# Side-chain swaps in a minibinder against a DUF3718 domain-containing protein

The target is a DUF3718 domain-containing protein from Gammaproteobacteria.

Target sequence: MKKLLIATLFASAFAMTPTVRAADAISLRICEYVSVNDKKRLRSFLKSNKLKLRNIFKNIRCNDQNLLVFAASSNALDVGELLIGKLSKKIVRKNIEAVAAHSKHLEAKIKRRIK

Starting binder: DESDREKRLAFMRFILRLFILGLQAGESPEDVARRVERFMKRHGIKPNGFAQFRLRRYQEARAASPEEREETIKRLRELLESVEARRRRARQ

The predicted pose of the binder on its target:
Amino acid sequence: MKKLLIATLFASAFAMTPTVRAADAISLRICEYVSVNDKKRLRSFLKSNKLKLRNIFKNIRCNDQNLLVFAASSNALDVGELLIGKLSKKIVRKNIEAVAAHSKHLEAKIKRRIK
Amino acid sequence: DESDREKRLAFMRFILRLFILGLQAGESPEDVARRVERFMKRHGIKPNGFAQFRLRRYQEARAASPEEREETIKRLRELLESVEARRRRARQ
Repeated sequence: MKKLLIATLFASAFAMTPTVRAADAISLRICEYVSVNDKKRLRSFLKSNKLKLRNIFKNIRCNDQNLLVFAASSNALDVGELLIGKLSKKIVRKNIEAVAAHSKHLEAKIKRRIK
Repeated sequence: DESDREKRLAFMRFILRLFILGLQAGESPEDVARRVERFMKRHGIKPNGFAQFRLRRYQEARAASPEEREETIKRLRELLESVEARRRRARQ
């Protein structure tokens, strides 16, 4: 099934303010660092922009997935472990099945975290 | 384990290099996607979020302005540097 995320991004350009474009760019950079399992650059980027993973988690989507599921589907194990440690146990528990569909490693980390 | 980590790093390196060269050459998203699929099939790599995300970004960059395309190439080079550094450490 084809996604129209590209059209959504360009449609945003027709109604954009600088604030909307800045948010898209920040989300894109976060998705990029997660996709390649670059924990160091992710942490540095979050710090530079004064962002907390817990605060941004509900609003960011990468490939229509939340960051934890996207880390699992991208085999981004180091970033996935960071997310499991930083997010609330409630959120981590809620996502265990979706993570398990992509990564047994991260599923095991969730199980340890929510004991 | 180390073997799976090396395989993932090699795959990411392949994608990032392919996309940098493809954007520079103006290669179609369809041709690039076929090359990715061929590599994945050859190496037993299942569809995954990294490949899907990068292919979306490639398609967007091909449709974007020349300036946005150059920024995408810059970002791909930064990601490639990260992957290359981790590959060097894994091969000690």

Every structure and outcome here is a prediction, and none rests on a binding measurement.

## 1. Leu76→Phe

The first swap, Leu76→Phe in the binder's helix 4, is expected to help and is carried forward in the parent sequence. Leucine has no steady target contact, and phenylalanine only grazes the target's Glu32. The pose shifts, however: binder Glu37 now rests on target Ile6, binder Arg54 hydrogen-bonds to target Ser35, and binder Arg57 forms a salt bridge with target Glu32. The larger side chain probably acts indirectly, by reseating the binder.

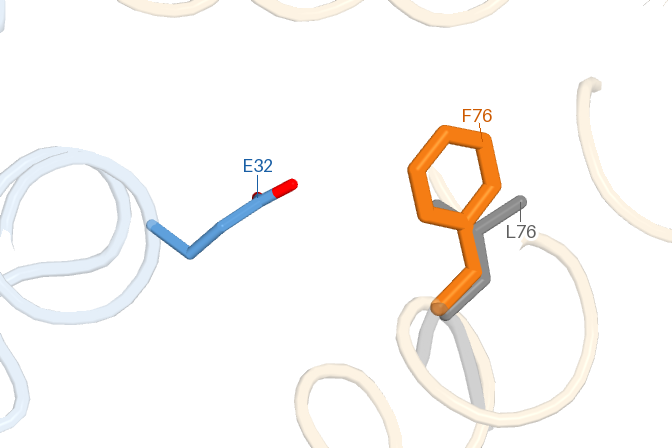
Leu76→Phe beside target Glu32, with the old side chain in gray, the new one in orange and target residues in blue. The close-ups each come from a single predicted structure, whose polar contacts are dashed; only those that persist from model to model count as bonds in the text.

## 2. Arg56→His

Arg56→His, in helix 3, leaves the score about level, and the parent sequence stands. Histidine lies against target Met16, as arginine does, and adds a hydrogen bond to target Asn63 that brings no evident benefit.

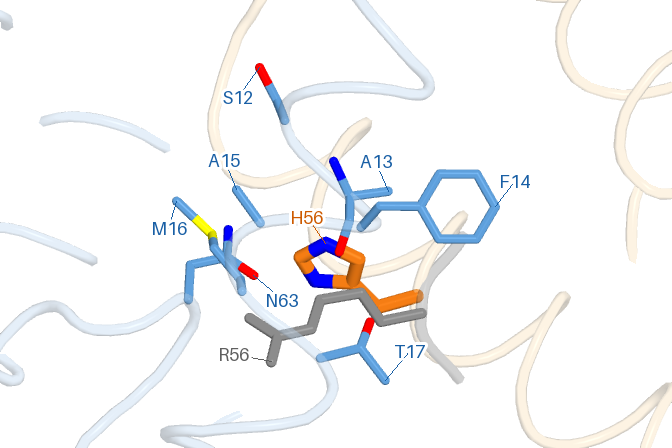
Arg56→His near target Met16 and Asn63.

## 3. Glu37→Ile

With Glu37→Ile in helix 2, the design is far inferior by the score. Glutamate rests against target Ile6 and Phe10, whereas the variant has no reliable pose. Isoleucine might seem suited to such hydrophobic neighbours, and the contacts do not explain the loss.

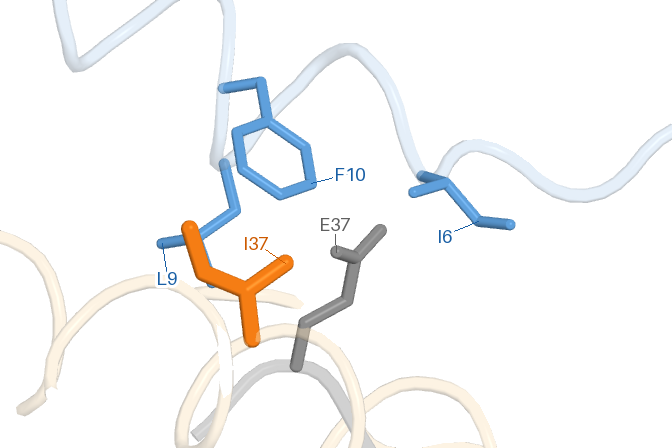
Arrangement of Glu37→Ile near target Ile6, Leu9 and Phe10, overlaid on the earlier pose.

## 4. Arg57→Ile

The helix 3 swap Arg57→Ile is expected to hurt severely. Arginine lies along target Leu28 and pairs its charge with target Glu32; with isoleucine, the binder cannot be placed with confidence. A short hydrocarbon side chain presumably lacks both the reach and the charge this site uses.

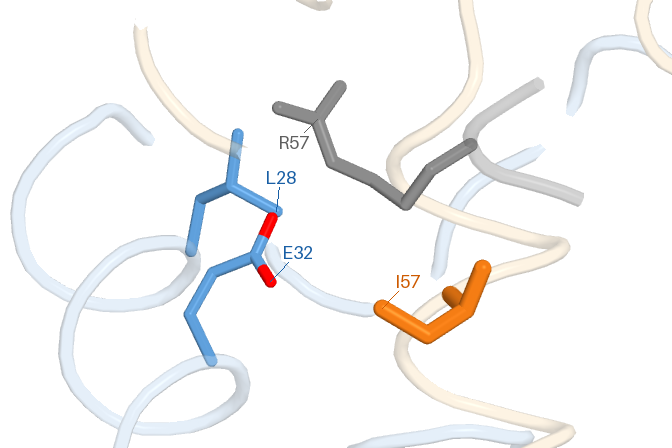
Arg57→Ile beside target Leu28 and Glu32, overlaid on the earlier pose.

## 5. Leu79→Lys

Leu79→Lys, in helix 4, is also greatly inferior by the score. Leucine nestles against target Glu32, Tyr33 and Val36, while lysine yields no dependable pose. Despite the nearby acid, this largely nonpolar patch is probably a costly place to bury a charge.

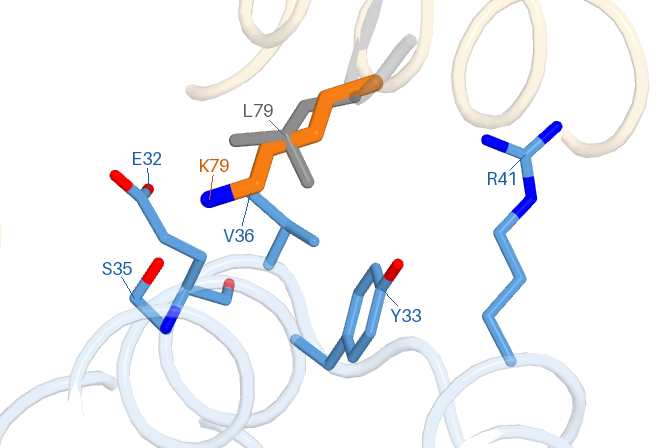
Leu79→Lys among target Glu32, Tyr33 and Val36, overlaid on the earlier pose.

## 6. Phe50→His

In helix 3, Phe50→His is expected to hurt a great deal. Phenylalanine covers target Ser35 and Val36 and makes a backbone hydrogen bond to target Ser74. Histidine gives these up and leans on target Phe70 and Ser74 instead. Binder Arg5, Gly49 and Gln52 also lose interactions, and new packing along helix 4 does not compensate. The smaller, more polar ring may be unable to hold this end of the helix in place.

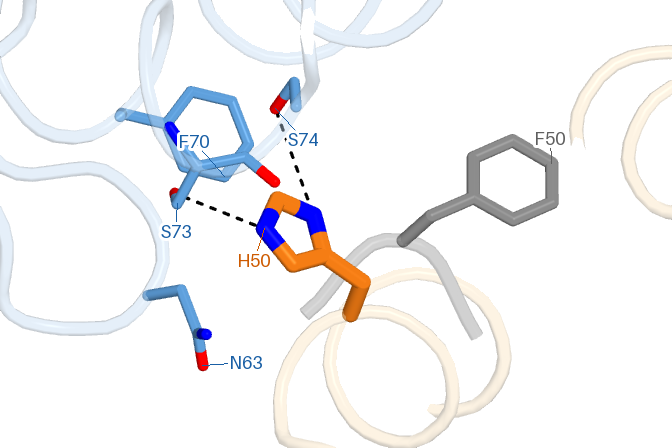
Phe50→His near target Phe70, Ser73 and Ser74.

## 7. Leu55→Ala

This step, Leu55→Ala in helix 3, is far inferior by the score. Leucine has no steady target contact and alanine touches target Phe10, so the contacts offer no explanation. Leucine may support the binder's own fold.

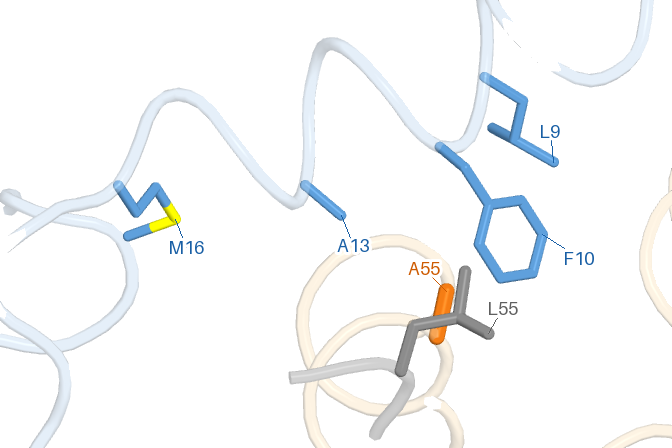
Leu55→Ala near target Leu9, Phe10, Ala13 and Met16.

## 8. Glu81→Gln

Glu81→Gln, in helix 4, is expected to make little difference and is not kept. A salt bridge to target Arg41 dwindles to a glancing contact, which suggests that the charge pair contributes little.

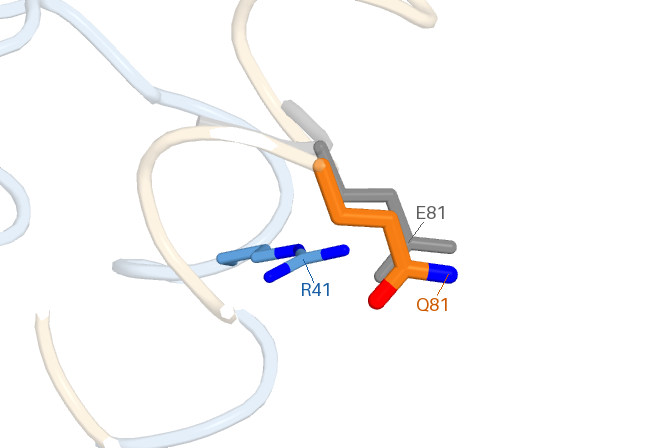
Glu81→Gln beside target Arg41.

## 9. Arg5→His

By the score, Arg5→His in helix 1 is on a par with the parent sequence, which stays as it is. Arginine forms a salt bridge with target Asp78, while histidine makes no lasting contact. This ion pair also appears dispensable.

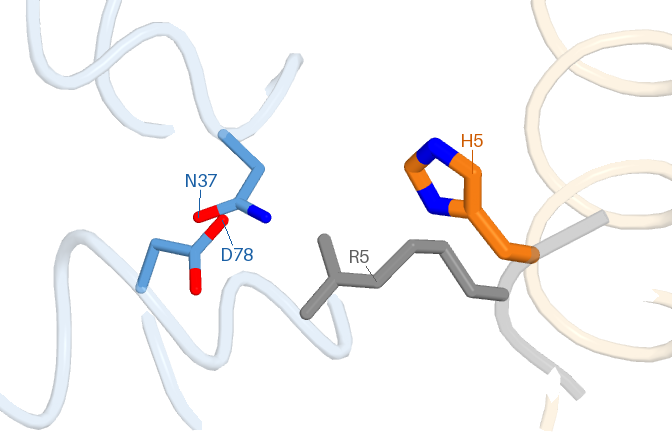
Arg5→His near target Asn37 and Asp78.

## 10. Phe50→Tyr

Phe50→Tyr is superior by the score and joins Phe76 in the parent sequence. Tyrosine retains the packing on target Ser35 and the backbone hydrogen bond to target Ser74, and now lies against Ser74 instead of Val36. Binder Phe53 gains contact with target Ser35, and binder Arg75 with target Glu32. Taken with the histidine result, this suggests that the site favors a six-membered aromatic ring. The hydroxyl may suit the serine-lined surface, although no hydrogen bond from it is seen.

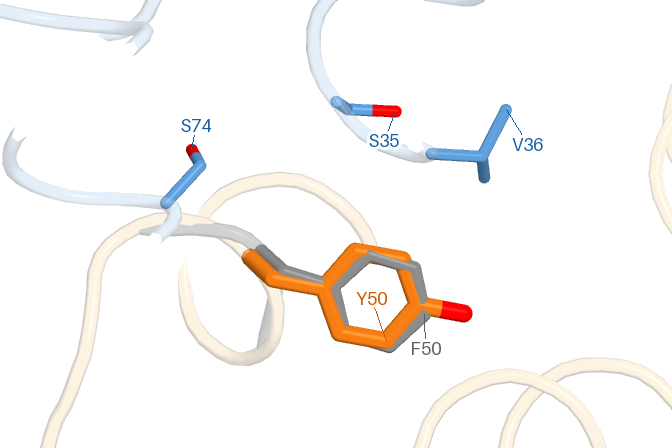
Phe50→Tyr among target Ser35, Val36 and Ser74.

## 11. Gln52→Glu

Gln52→Glu, in helix 3, is expected neither to help nor to hurt and is set aside. Both similarly shaped side chains rest on target Asn63. Binder Arg56 gains contact with that asparagine, while binder Arg75 loses its packing on target Glu32 and binder Glu78 lets go of target Tyr33.

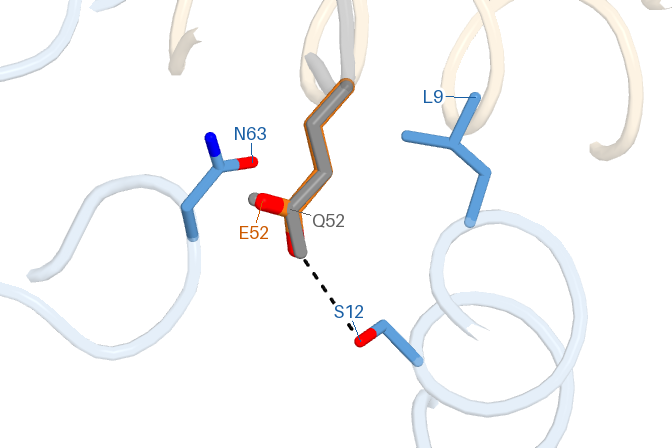
Gln52→Glu near target Leu9, Ser12 and Asn63.

## 12. Ala85→Glu

The score hardly moves with Ala85→Glu in helix 4, so alanine stays. Neither residue touches the target consistently, and the added charge finds no steady partner there.

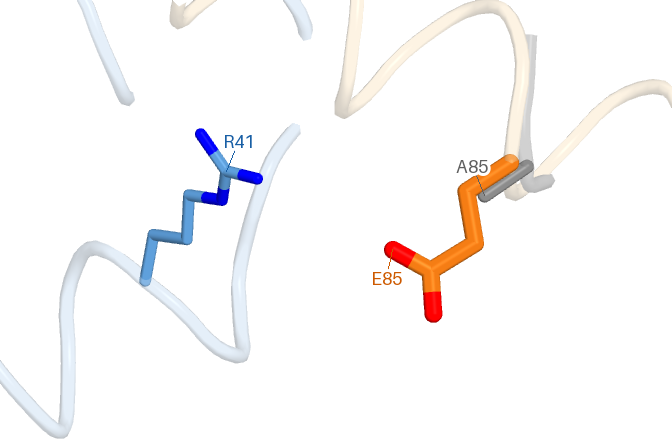
Ala85→Glu near target Arg41.

## 13. Met12→Phe

Met12→Phe, in helix 1, is expected to hurt badly. Methionine sits against target Val36, and the variant has no trustworthy pose. Both side chains are hydrophobic, so shape is the likelier cause: a rigid ring may not fit where a flexible chain does.

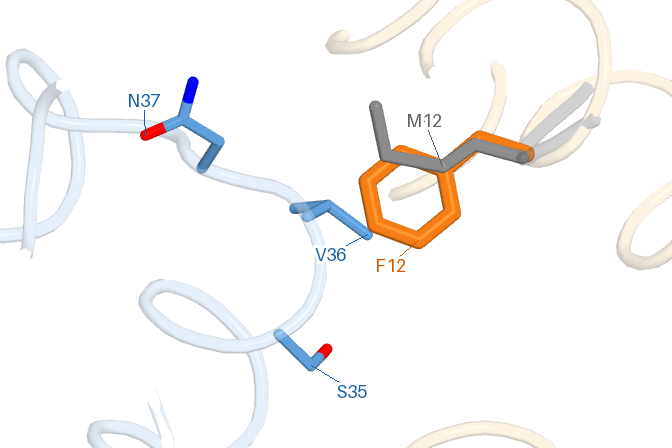
Met12→Phe near target Ser35, Val36 and Asn37, overlaid on the earlier pose.

## 14. Gly49→Thr

In helix 3, Gly49→Thr is much inferior by the score. Glycine's backbone hydrogen-bonds to target Asn63 and to the backbone of target Ser73, whereas threonine merely touches Ser73. Binder Tyr50 loses its hold on target Ser74 and binder Arg5 its salt bridge, though binder Gln59 and Arg86 gain packing. A side chain here probably prevents the close approach of the two backbones.

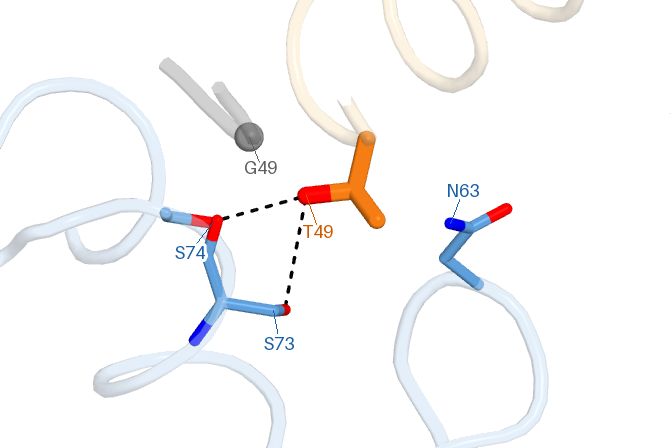
Gly49→Thr near target Asn63, Ser73 and Ser74.

## 15. Arg75→Tyr

A large penalty is expected from Arg75→Tyr in helix 4. Arginine lies against target Arg29 and Glu32, despite sharing the charge of Arg29. Tyrosine removes that repulsion but leaves the pose uncertain, perhaps because its broad ring crowds the site.

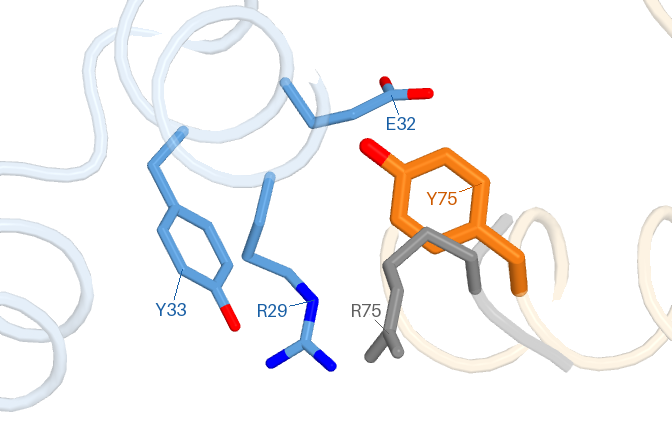
Arg75→Tyr near target Arg29, Glu32 and Tyr33, overlaid on the earlier pose.

## 16. Arg8→Ser

Arg8→Ser, in helix 1, is about equal by the score and is not adopted. Packing on target Asn75 and Leu77 gives way to a hydrogen bond with Asn75, and binder Arg75 and Glu78 shed some packing. A long side chain seems unnecessary here.

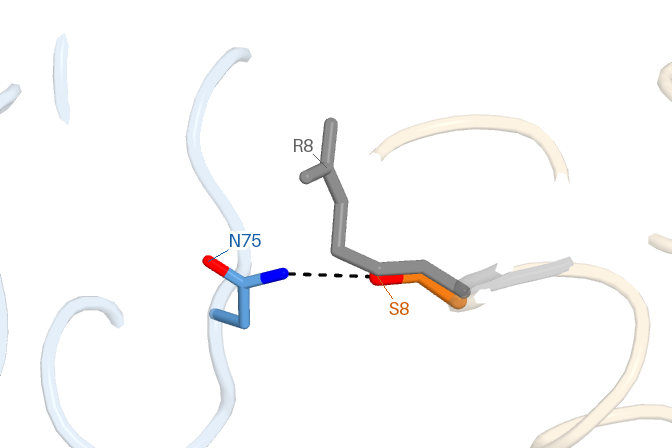
Arg8→Ser beside target Asn75.

## 17. Gly49→Arg

Gly49→Arg is expected to hurt heavily. In place of glycine's backbone bonds to target Asn63 and Ser73, no convincing pose emerges at all. Since threonine and arginine differ so much in chemistry, lack of room is the likely shared cause.

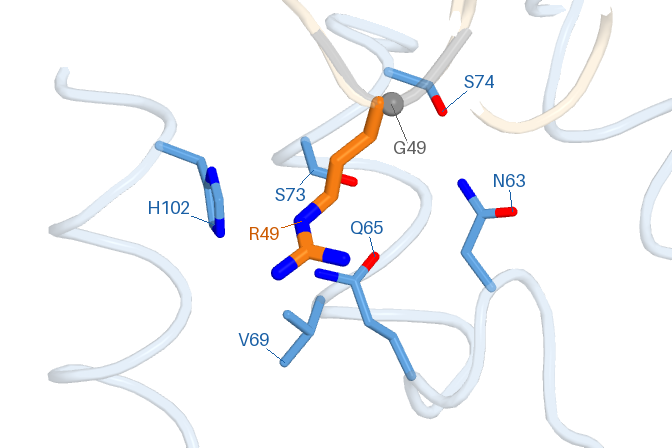
Gly49→Arg near target Asn63, Val69, Ser73 and His102, overlaid on the earlier pose.

## 18. Glu81→Asp

No real change is expected from Glu81→Asp, and the parent sequence is retained. Both acids only brush target Arg41 at this stage, and binder Arg75 loses its packing on target Glu32. As with glutamine, the position appears tolerant.

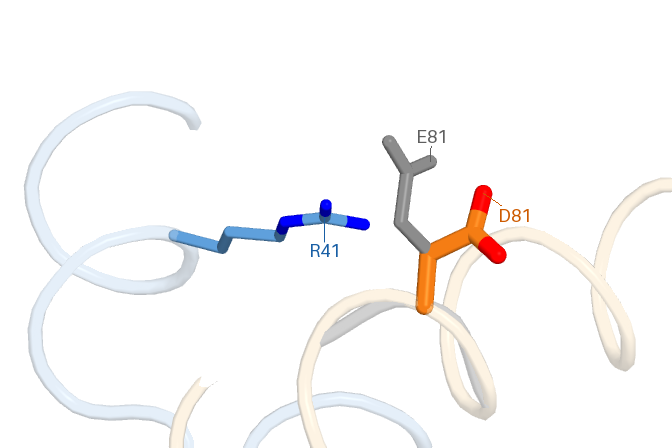
Glu81→Asp beside target Arg41.

## 19. Arg75→Val

Arg75→Val roughly matches the parent sequence by the score and is not carried forward. Valine keeps the contact with target Glu32 and removes the like charge beside target Arg29, which now forms a salt bridge with binder Glu78. Arginine is thus replaceable, so tyrosine's penalty more likely reflects its shape than the lost charge.

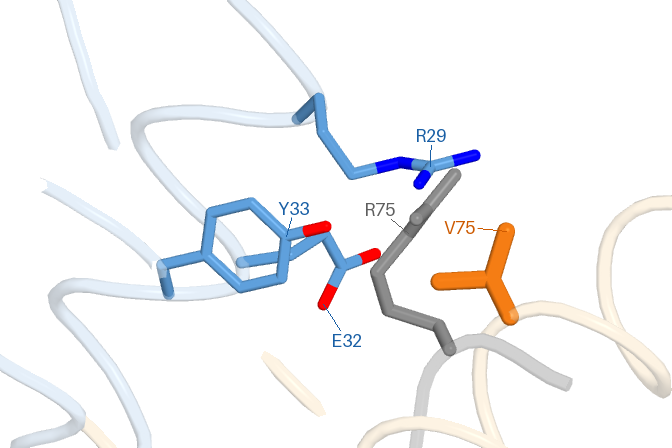
Arg75→Val near target Arg29, Glu32 and Tyr33.

## What the predictions favor

The best design carries Leu76→Phe + Phe50→Tyr. It is superior to the starting binder by the score, and its interface is predicted with confidence.

Final binder: DESDREKRLAFMRFILRLFILGLQAGESPEDVARRVERFMKRHGIKPNGYAQFRLRRYQEARAASPEEREETIKRFRELLESVEARRRRARQ

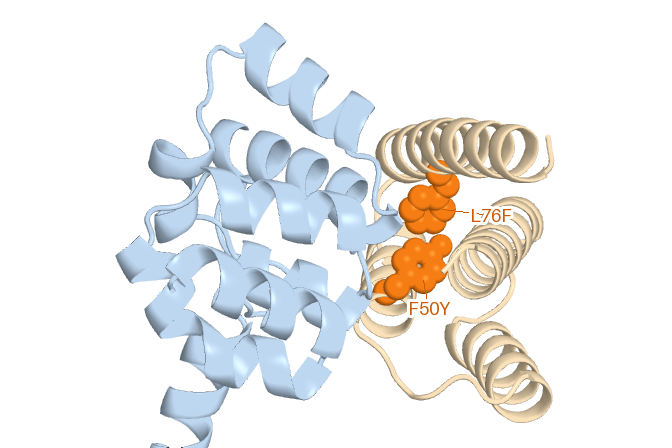
The final complex, with the target in pale blue, the binder in pale orange and the side chains at Leu76→Phe + Phe50→Tyr as orange spheres.

The modelled interface is carried mainly by the binder's helices 3 and 4. In helix 3, the predictions favor glycine at 49, whose backbone meets target Asn63 and Ser73, and a six-membered ring at 50, preferably tyrosine, against target Ser35 and Ser74. Binder Phe53, which is never varied, lies among target Cys31, Glu32, Ser35, Asn63 and Phe70. Long, positive side chains complement target Glu32: binder Arg54 and Arg57 both pair with it, though only Arg57 is tested.

Target Val36 is met by nonpolar, non-aromatic side chains, the binder's Leu79 and Met12. Phenylalanine is favored at binder position 76, apparently for its effect on the pose, and binder Glu37 and Leu55 are best retained, for reasons the contacts leave open. Binder positions 5, 8, 52, 56, 81 and 85 accept the swaps tried without gain, so a single added hydrogen bond or lost salt bridge need not matter.

On the binder, the predictions argue against a side chain at 49, histidine at 50, a positive charge at 79, a short hydrophobic residue at 57, and bulky rings at 12 or 75.